The target was the PIN domain nuclease of a toxin-antitoxin system from Bacteroidota.

Target sequence: MNLLLDTHIIIWFITNDDKLSKKIKDLIEDSKNKCFVSIASYWELSIKYTLGRLNLNSTIEEIFSIIEKSGFDILPITLNHIIQLSKLEHSHNDPFDRLMISQSIIEKLYMVSNDNYFPAYKIQLINK

Starting nanobody, numbered sequentially along the chain: EVQLVESGGGLVQAGGSLRLSCVASGIPVEKLAMAWYRQPPGNERDWVATIVRRRTKYADSVKGRFTVSRDNAKNTLYLQMNSLEPEDTATYYCWDFLRKIWGQGTLVTVSS

The predicted pose of the binder on its target:
């Protein structure tokens, strides 16, 4: 499977956080699966870091380094992703989530997230 | 407190193999985001390989020749080095990303 990981999933994985279920850990660790991280997640992390809301004892460069060195591929934003945003039916306020949902649709990826708003979208969602 | 101790370095001829060990204490090795780095004589430390949980990534210069693994029962991270070249001569360090802890290093010398 080709997976798109949301920002929380990435952080929970690299920090070995118990909030990450065994099911999702096993999917991410399976060598048959290719894991993508949106450039939007890096942007979101940068914002959280600047606001002092990213509770890690690391610089932003160190955090980005561990994500890259974990073997996750960066998914860039394309114009088709932006066009897909205008077609989303709803409708929660998180612009990063909406962009990642659009990317999952266009790139035909399985979206991996525990976010309570994602089930409302018609996407291939892996949660819990 | 967390401590990392490398071992297994030595002198080996080109084309040979060597396995380095990094024994972790103070935390289970499976909970660590870890890497191997190497410092060639007179140079800076270069990234070699990373293991985060069961995901691994390698520097292009070692891809296909080096393998990272771990043994949770021995609380040990391994670096299996095959098809060694003189350019692999360096002091090898294990590194804990989140705690920013280095081991003391183990010297590998590859003779031509």

Every structure and effect described here came from computer prediction, not from measurement.

## Mutant 1

My read on R53Y + R54I + L98N was a probable large loss of predicted affinity. The binder's Arg53 and Arg54, in CDR2, had both touched the target's Glu29, Arg53 through a salt bridge, while Leu98 in CDR3 had rested on the target's Thr15. The mutant could not be placed reliably, so no single mutation could be blamed. The starting design remained the baseline.

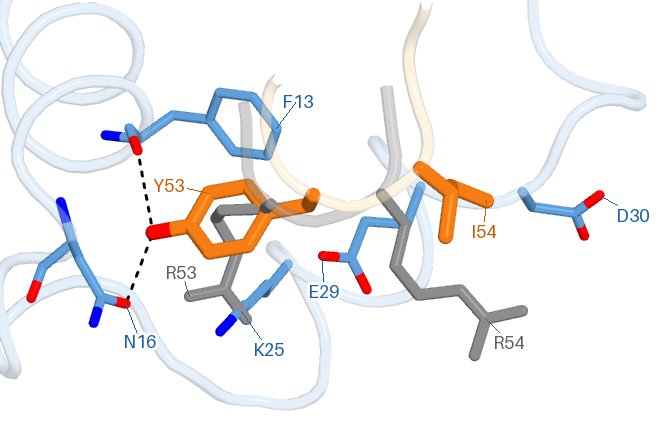
R53Y + R54I near the target's Phe13, Lys25 and Glu29, with old side chains gray, new ones orange and target residues blue. In every panel, a dashed line is a polar contact in that particular model; the text counts only contacts that most of the models share.

## Mutant 2

Given R53N alone, the mutant was expected to bind better than the baseline, and it took over that role. Arg53 had paired with the target's Glu29 but also sat close to its positively charged Lys25. Neutral Asn53 hydrogen-bonded to that lysine and to the target's Phe13 backbone, while the binder's Arg54 picked up the salt bridge to Glu29. Relief of charge repulsion was a plausible reason for the gain.

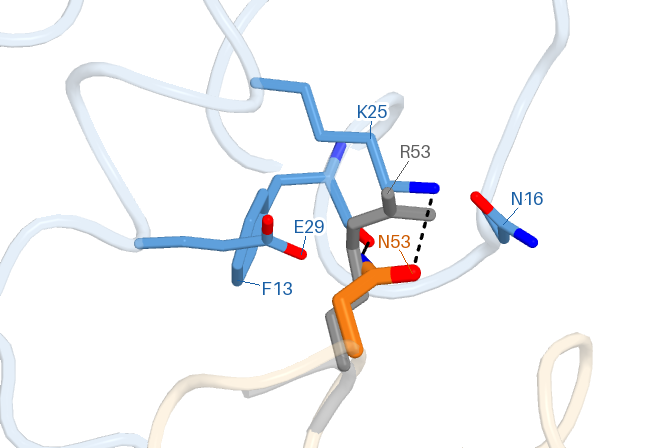
R53N beside the target's Phe13, Asn16, Lys25 and Glu29.

## Mutant 3

Predicted affinity after L32M + F97Y + K100M stood above the baseline's, and all three mutations were carried forward. In CDR3, Tyr97 kept phenylalanine's contact with the target's Ile66, lost Lys69 and made a backbone hydrogen bond to Ser58. Met100 gave up lysine's salt bridge to the target's Glu62 and lay across Ser58, Thr59 and Glu62. Position 32, in CDR1, had no lasting contact either way.

Elsewhere, the binder's Trp95 gained a hydrogen bond to the target's Glu62, and its Lys31 gained bonds to Asp18 and the Asn16 backbone. Credit belonged to the set as a whole.

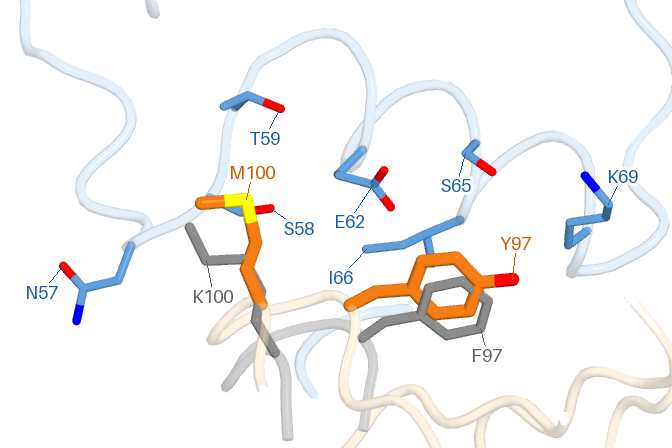
F97Y + K100M near the target's Ser58, Thr59, Glu62 and Ile66.

## Mutant 4

I read A33Y + N53S + M100N as a steep drop in predicted binding. Ala33 in CDR1 had touched the target's Ile66, whereas the bulkier tyrosine met Ile14, Thr15 and Asn16. Ser53 hydrogen-bonded to the target's Glu29 but lost the Phe13 backbone bond, and Asn100 held no steady contact. The bonds from the binder's Lys31 and Trp95 vanished too, suggesting widespread disturbance.

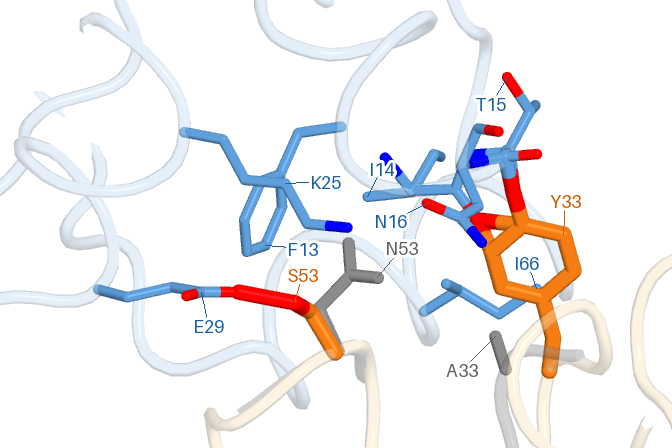
N53S + A33Y among the target's Phe13, Thr15, Glu29 and Ile66.

## Mutant 5

With R54K, the mutant was expected to bind about as well as the baseline, which stayed in place. Both residues leaned on the target's Glu29 and hydrogen-bonded to it through their own backbone, an interaction that needed no particular side chain.

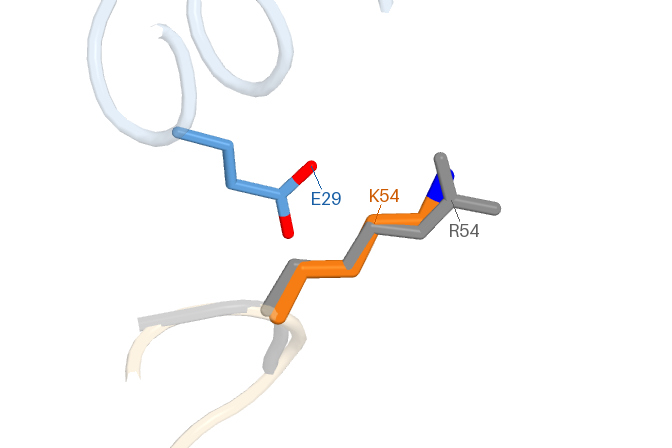
R54K next to the target's Glu29.

## Mutant 6

Computed affinity after E30S was roughly level with the baseline's, and the mutation was not kept. This CDR1 position bonded to the target's Asn16 through its own backbone before and after, so the negative charge appeared dispensable.

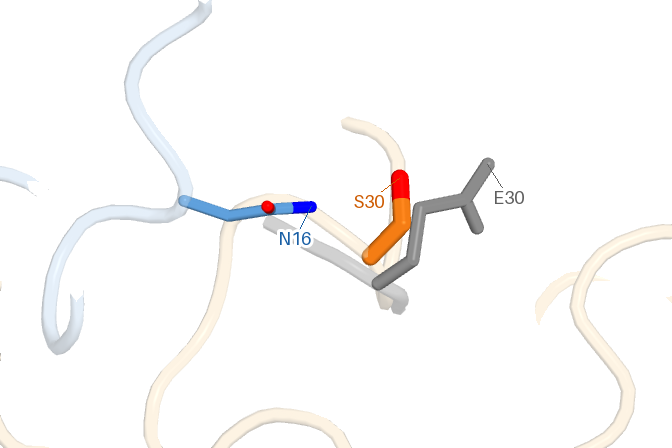
E30S next to the target's Asn16.

## Mutant 7

For W95Y, my reading was no real difference in predicted binding, so tryptophan stayed. Tyrosine, another aromatic hydrogen-bond donor, reproduced both the packing and the bond with the target's Glu62.

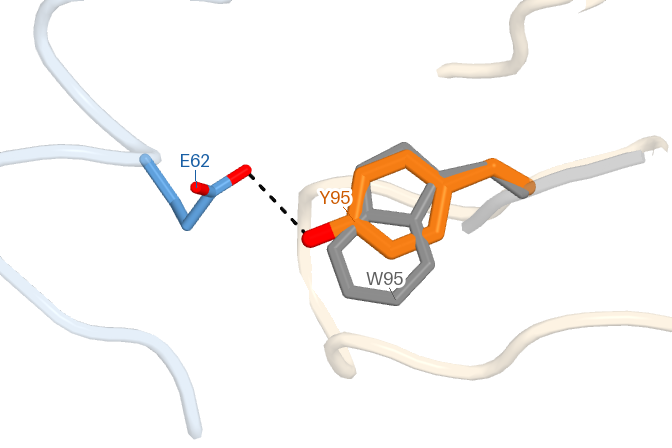
W95Y next to the target's Glu62.

## Mutant 8

Given R55Y, binding was expected to fall far short of the baseline. Arg55 in CDR2 had lain against the target's Phe13, Ile28 and Phe72 while hydrogen-bonding to the backbone of Ile28, Ser70 and Gly71. Tyrosine touched Phe13 and Ser70 and kept only the Ile28 bond. A single hydroxyl evidently could not replace arginine's fan of hydrogen-bond donors.

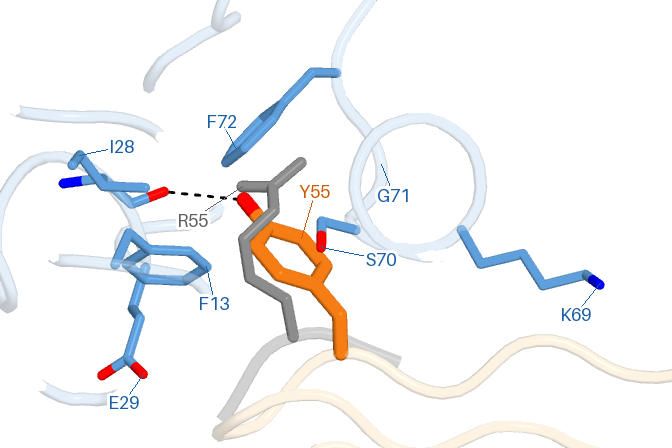
R55Y among the target's Phe13, Ile28, Ser70, Gly71 and Phe72.

## Mutant 9

Modelled affinity after M100F sat far below the baseline's. Phenylalanine touched the same target residues as methionine: Ser58, Thr59 and Glu62. However, the binder's Trp95 lost its hold on Glu62, and its Leu98 came off the target's Ile66. The rigid ring may have displaced neighbours that flexible methionine accommodated.

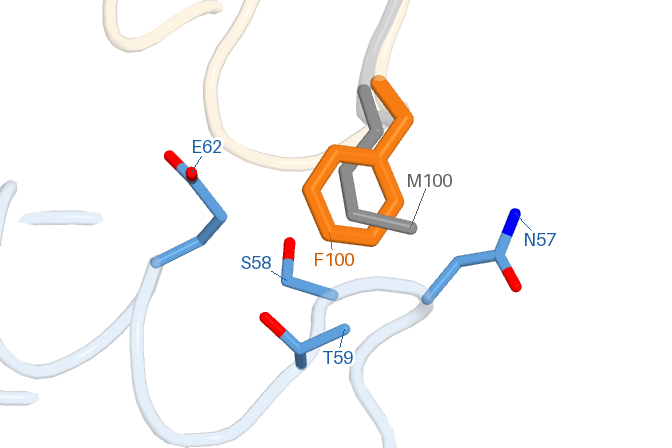
M100F against the target's Ser58, Thr59 and Glu62.

## Mutant 10

My read on E30N + R54K + M100A was a probable loss of predicted affinity. Binder positions 30 and 54 kept their backbone bonds, but Ala100 only grazed the target's Asn57 and Glu62, and Trp95 again lost its hydrogen bond. Since R54K alone had been neutral, the shortened side chain at 100 was the likeliest cause, though it was not isolated.

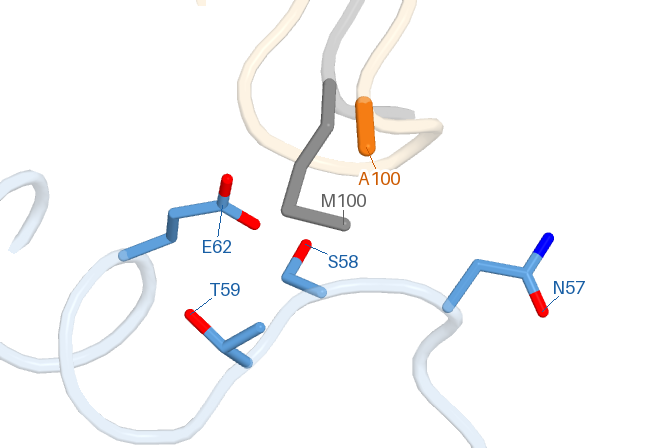
M100A near the target's Asn57, Ser58, Thr59 and Glu62.

## Mutant 11

With A33M + T50N + R55E, the mutant was expected to trail the baseline badly. No dependable pose emerged. Ala33 had touched the target's Ile66, and Thr50 in CDR2 its Lys69. Glutamate at 55 could not donate arginine's hydrogen bonds to the target's backbone, which may have contributed.

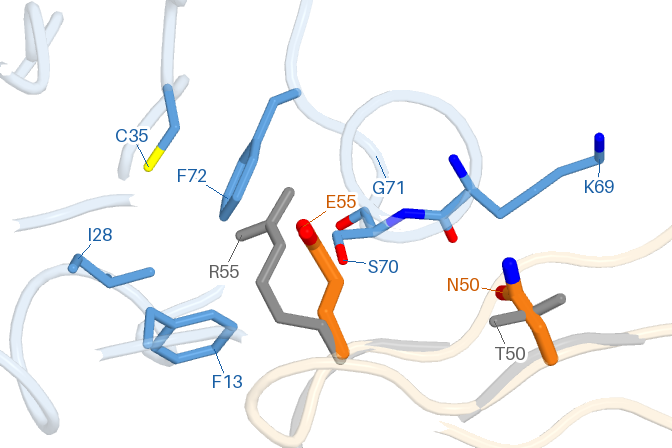
R55E + T50N, laid onto the earlier design's pose, near the target's Ile28, Lys69 and Gly71.

## Mutant 12

Predicted affinity after L98Y stood far below the baseline's. Tyrosine kept leucine's contacts with the target's Thr15 and Ile66, added Leu56, and gained hydrogen bonds with Ile14 and Ser58, all involving backbone atoms. These contacts did not explain the loss, a reminder that a busier interface need not be a better one.

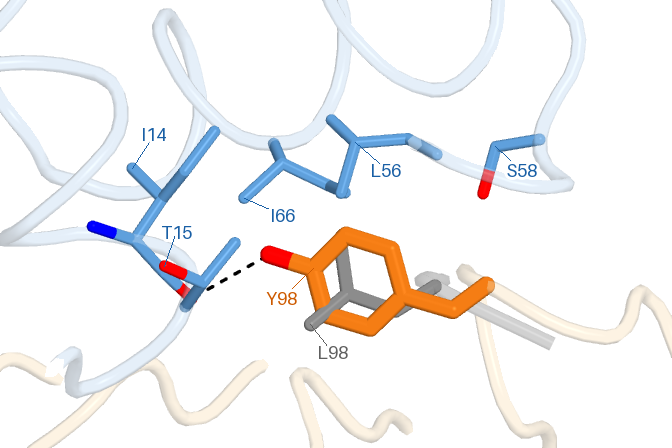
L98Y among the target's Ile14, Thr15, Leu56, Ser58 and Ile66.

## Mutant 13

I took K31Y + T50R + R55Y to be a major loss in predicted binding. The mutant's position on the target was uncertain. It removed the binder lysine that had paired with the target's Asp18, put a positive charge where Thr50 had met the target's Lys69, and repeated R55Y, already costly alone.

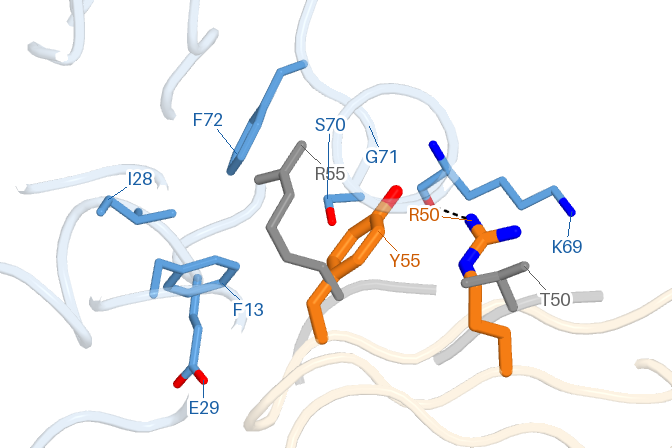
R55Y + T50R near the target's Phe13, Ile28, Lys69 and Gly71.

## Mutant 14

Given K31H + A33F + R55L, binding was expected to be much weaker than the baseline's. Again there was no trustworthy pose. Histidine was a doubtful partner for the target's Asp18, phenylalanine added bulk where alanine had met its Ile66, and leucine's side chain offered no hydrogen bonds. Any of these could have mattered.

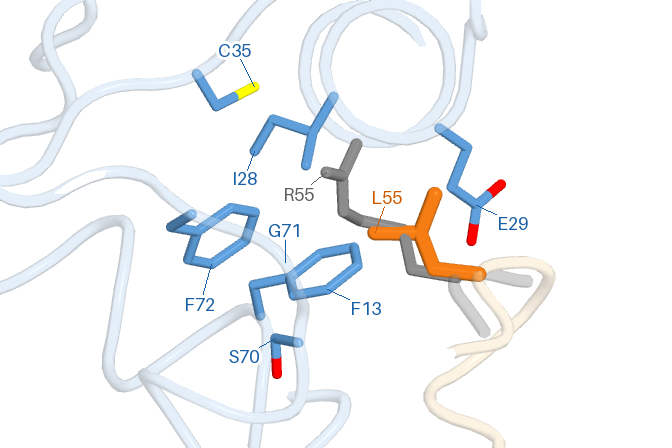
R55L near the target's Phe13, Ile28, Ser70 and Phe72.

## Mutant 15

Computed affinity after T50Y + N53F + L98S fell well beneath the baseline's, by a wide margin. The complex was too uncertain to show new contacts. Phenylalanine could not make Asn53's side-chain bond to the target's Phe13 backbone, serine offered less surface for its Thr15 and Ile66, and tyrosine might have crowded its Lys69.

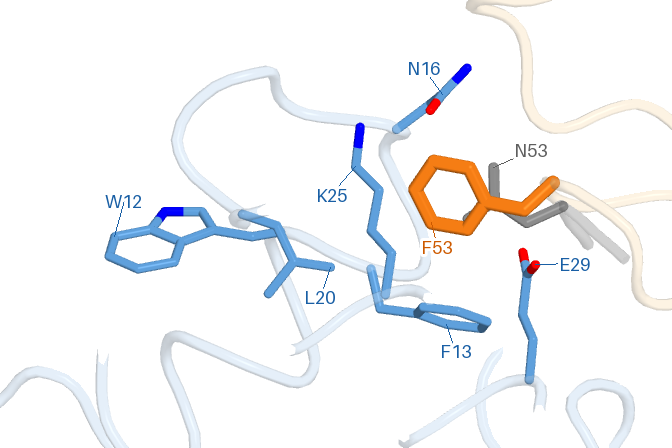
N53F near the target's Phe13, Asn16, Lys25 and Glu29.

## Mutant 16

My read on T56K was probably no real change in predicted affinity, and it was not adopted. Although in CDR2, neither side chain stayed in touch with the target, which likely explained the tolerance.

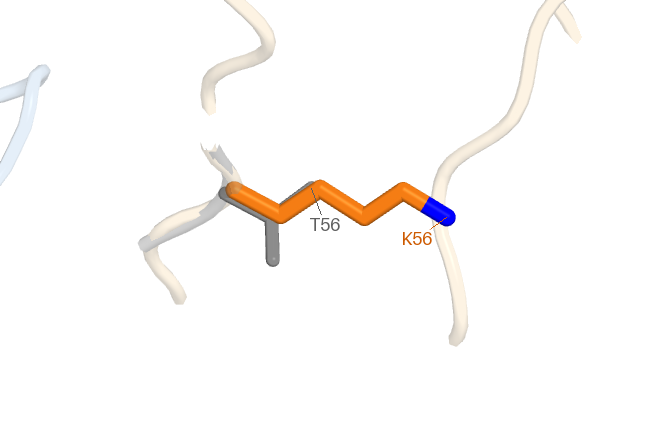
T56K, with no target residue close enough to be drawn.

## Mutant 17

With E30L + W95R + L98Q, the mutant was expected to bind far less well than the baseline. Arg95 formed a salt bridge with the target's Glu62 but lost tryptophan's packing. Leu30 lost the backbone bond to the target's Asn16, and polar Gln98 left Ile66 and merely brushed Thr15, Asn57 and Ser58. The new charge pair apparently could not offset these losses.

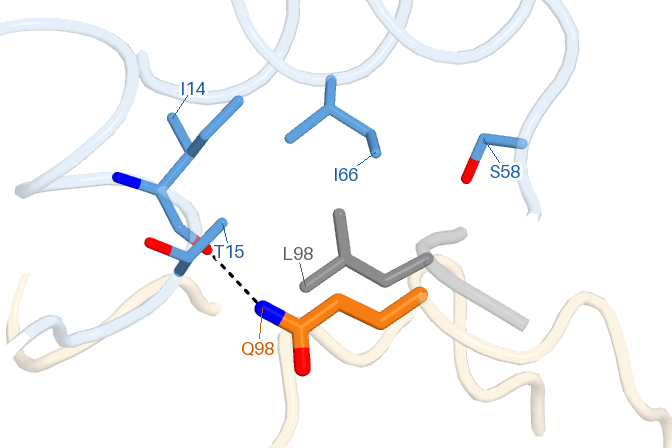
L98Q near the target's Ile14, Thr15, Ser58 and Ile66.

## Mutant 18

Modelled affinity after R54S + R55M + M100T stood below the baseline's. Ser54 kept the backbone bond to the target's Glu29 and added a side-chain bond. Met55 touched the target's Phe13 and Glu29 but made none of arginine's hydrogen bonds, while Thr100 reached only Ser58 and the binder's Trp95 lost its bond. Positions 55 and 100 were both plausible causes.

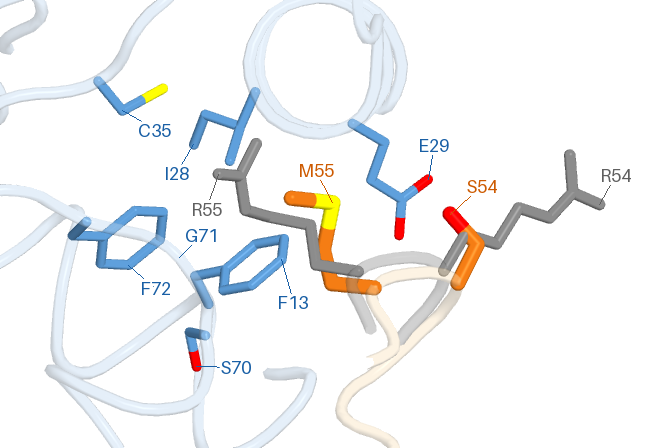
R55M + R54S near the target's Phe13, Ile28, Glu29 and Phe72.

## Mutant 19

I read Y97K as a large loss of predicted affinity. Lysine retained tyrosine's contacts with the target's Ser58 and Ile66, and added a salt bridge to Glu62 and a hydrogen bond to Ser65. The binder's Met100, however, came off Glu62. The contacts gave no clear explanation, though confining a charge beside a nonpolar isoleucine may have been costly.

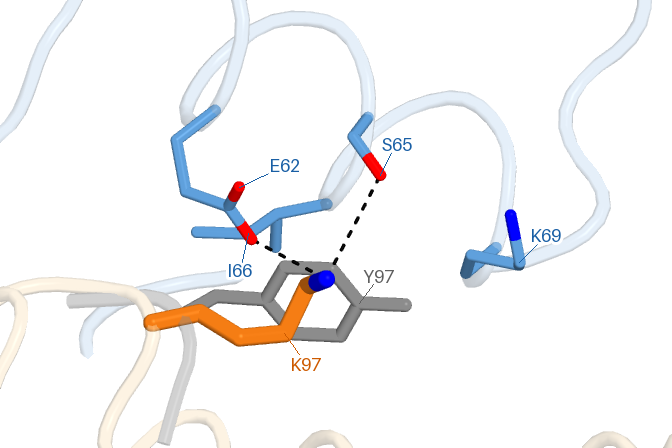
Y97K among the target's Glu62, Ser65, Ile66 and Lys69.

## What the target favored

The best design was mutant 3, carrying L32M + R53N + F97Y + K100M. It was predicted to bind far better than the starting nanobody, with a confidently modelled interface.

Final sequence: EVQLVESGGGLVQAGGSLRLSCVASGIPVEKMAMAWYRQPPGNERDWVATIVNRRTKYADSVKGRFTVSRDNAKNTLYLQMNSLEPEDTATYYCWDYLRMIWGQGTLVTVSS

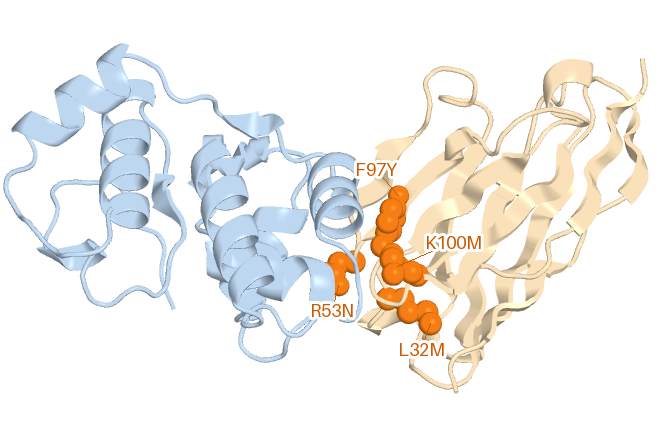
The whole final complex, target pale blue and binder pale orange, with the side chains that differ from the start as orange spheres.

In CDR2, the predictions favored Arg55, bonded to the target's backbone at Ile28, Ser70 and Gly71, and every mutant that replaced it fared worse. Beside the target's Lys25, they preferred neutral asparagine to arginine at position 53.

In CDR3, they favored uncharged side chains of the right shape: an aromatic donor at 95 for the target's Glu62, leucine at 98 against Thr15 and Ile66, an aromatic ring at 97 against Ile66, and flexible methionine at 100. Lys31 and the small residues at 33 and 50 also seemed worth keeping, although they were changed only in combinations. Positions 30, 54 and 56 tolerated the single swaps tried.

The predictions argued against putting aromatic rings at 98 or 100, against shortening Met100, and against trading CDR3 packing for a salt bridge to the target's Glu62.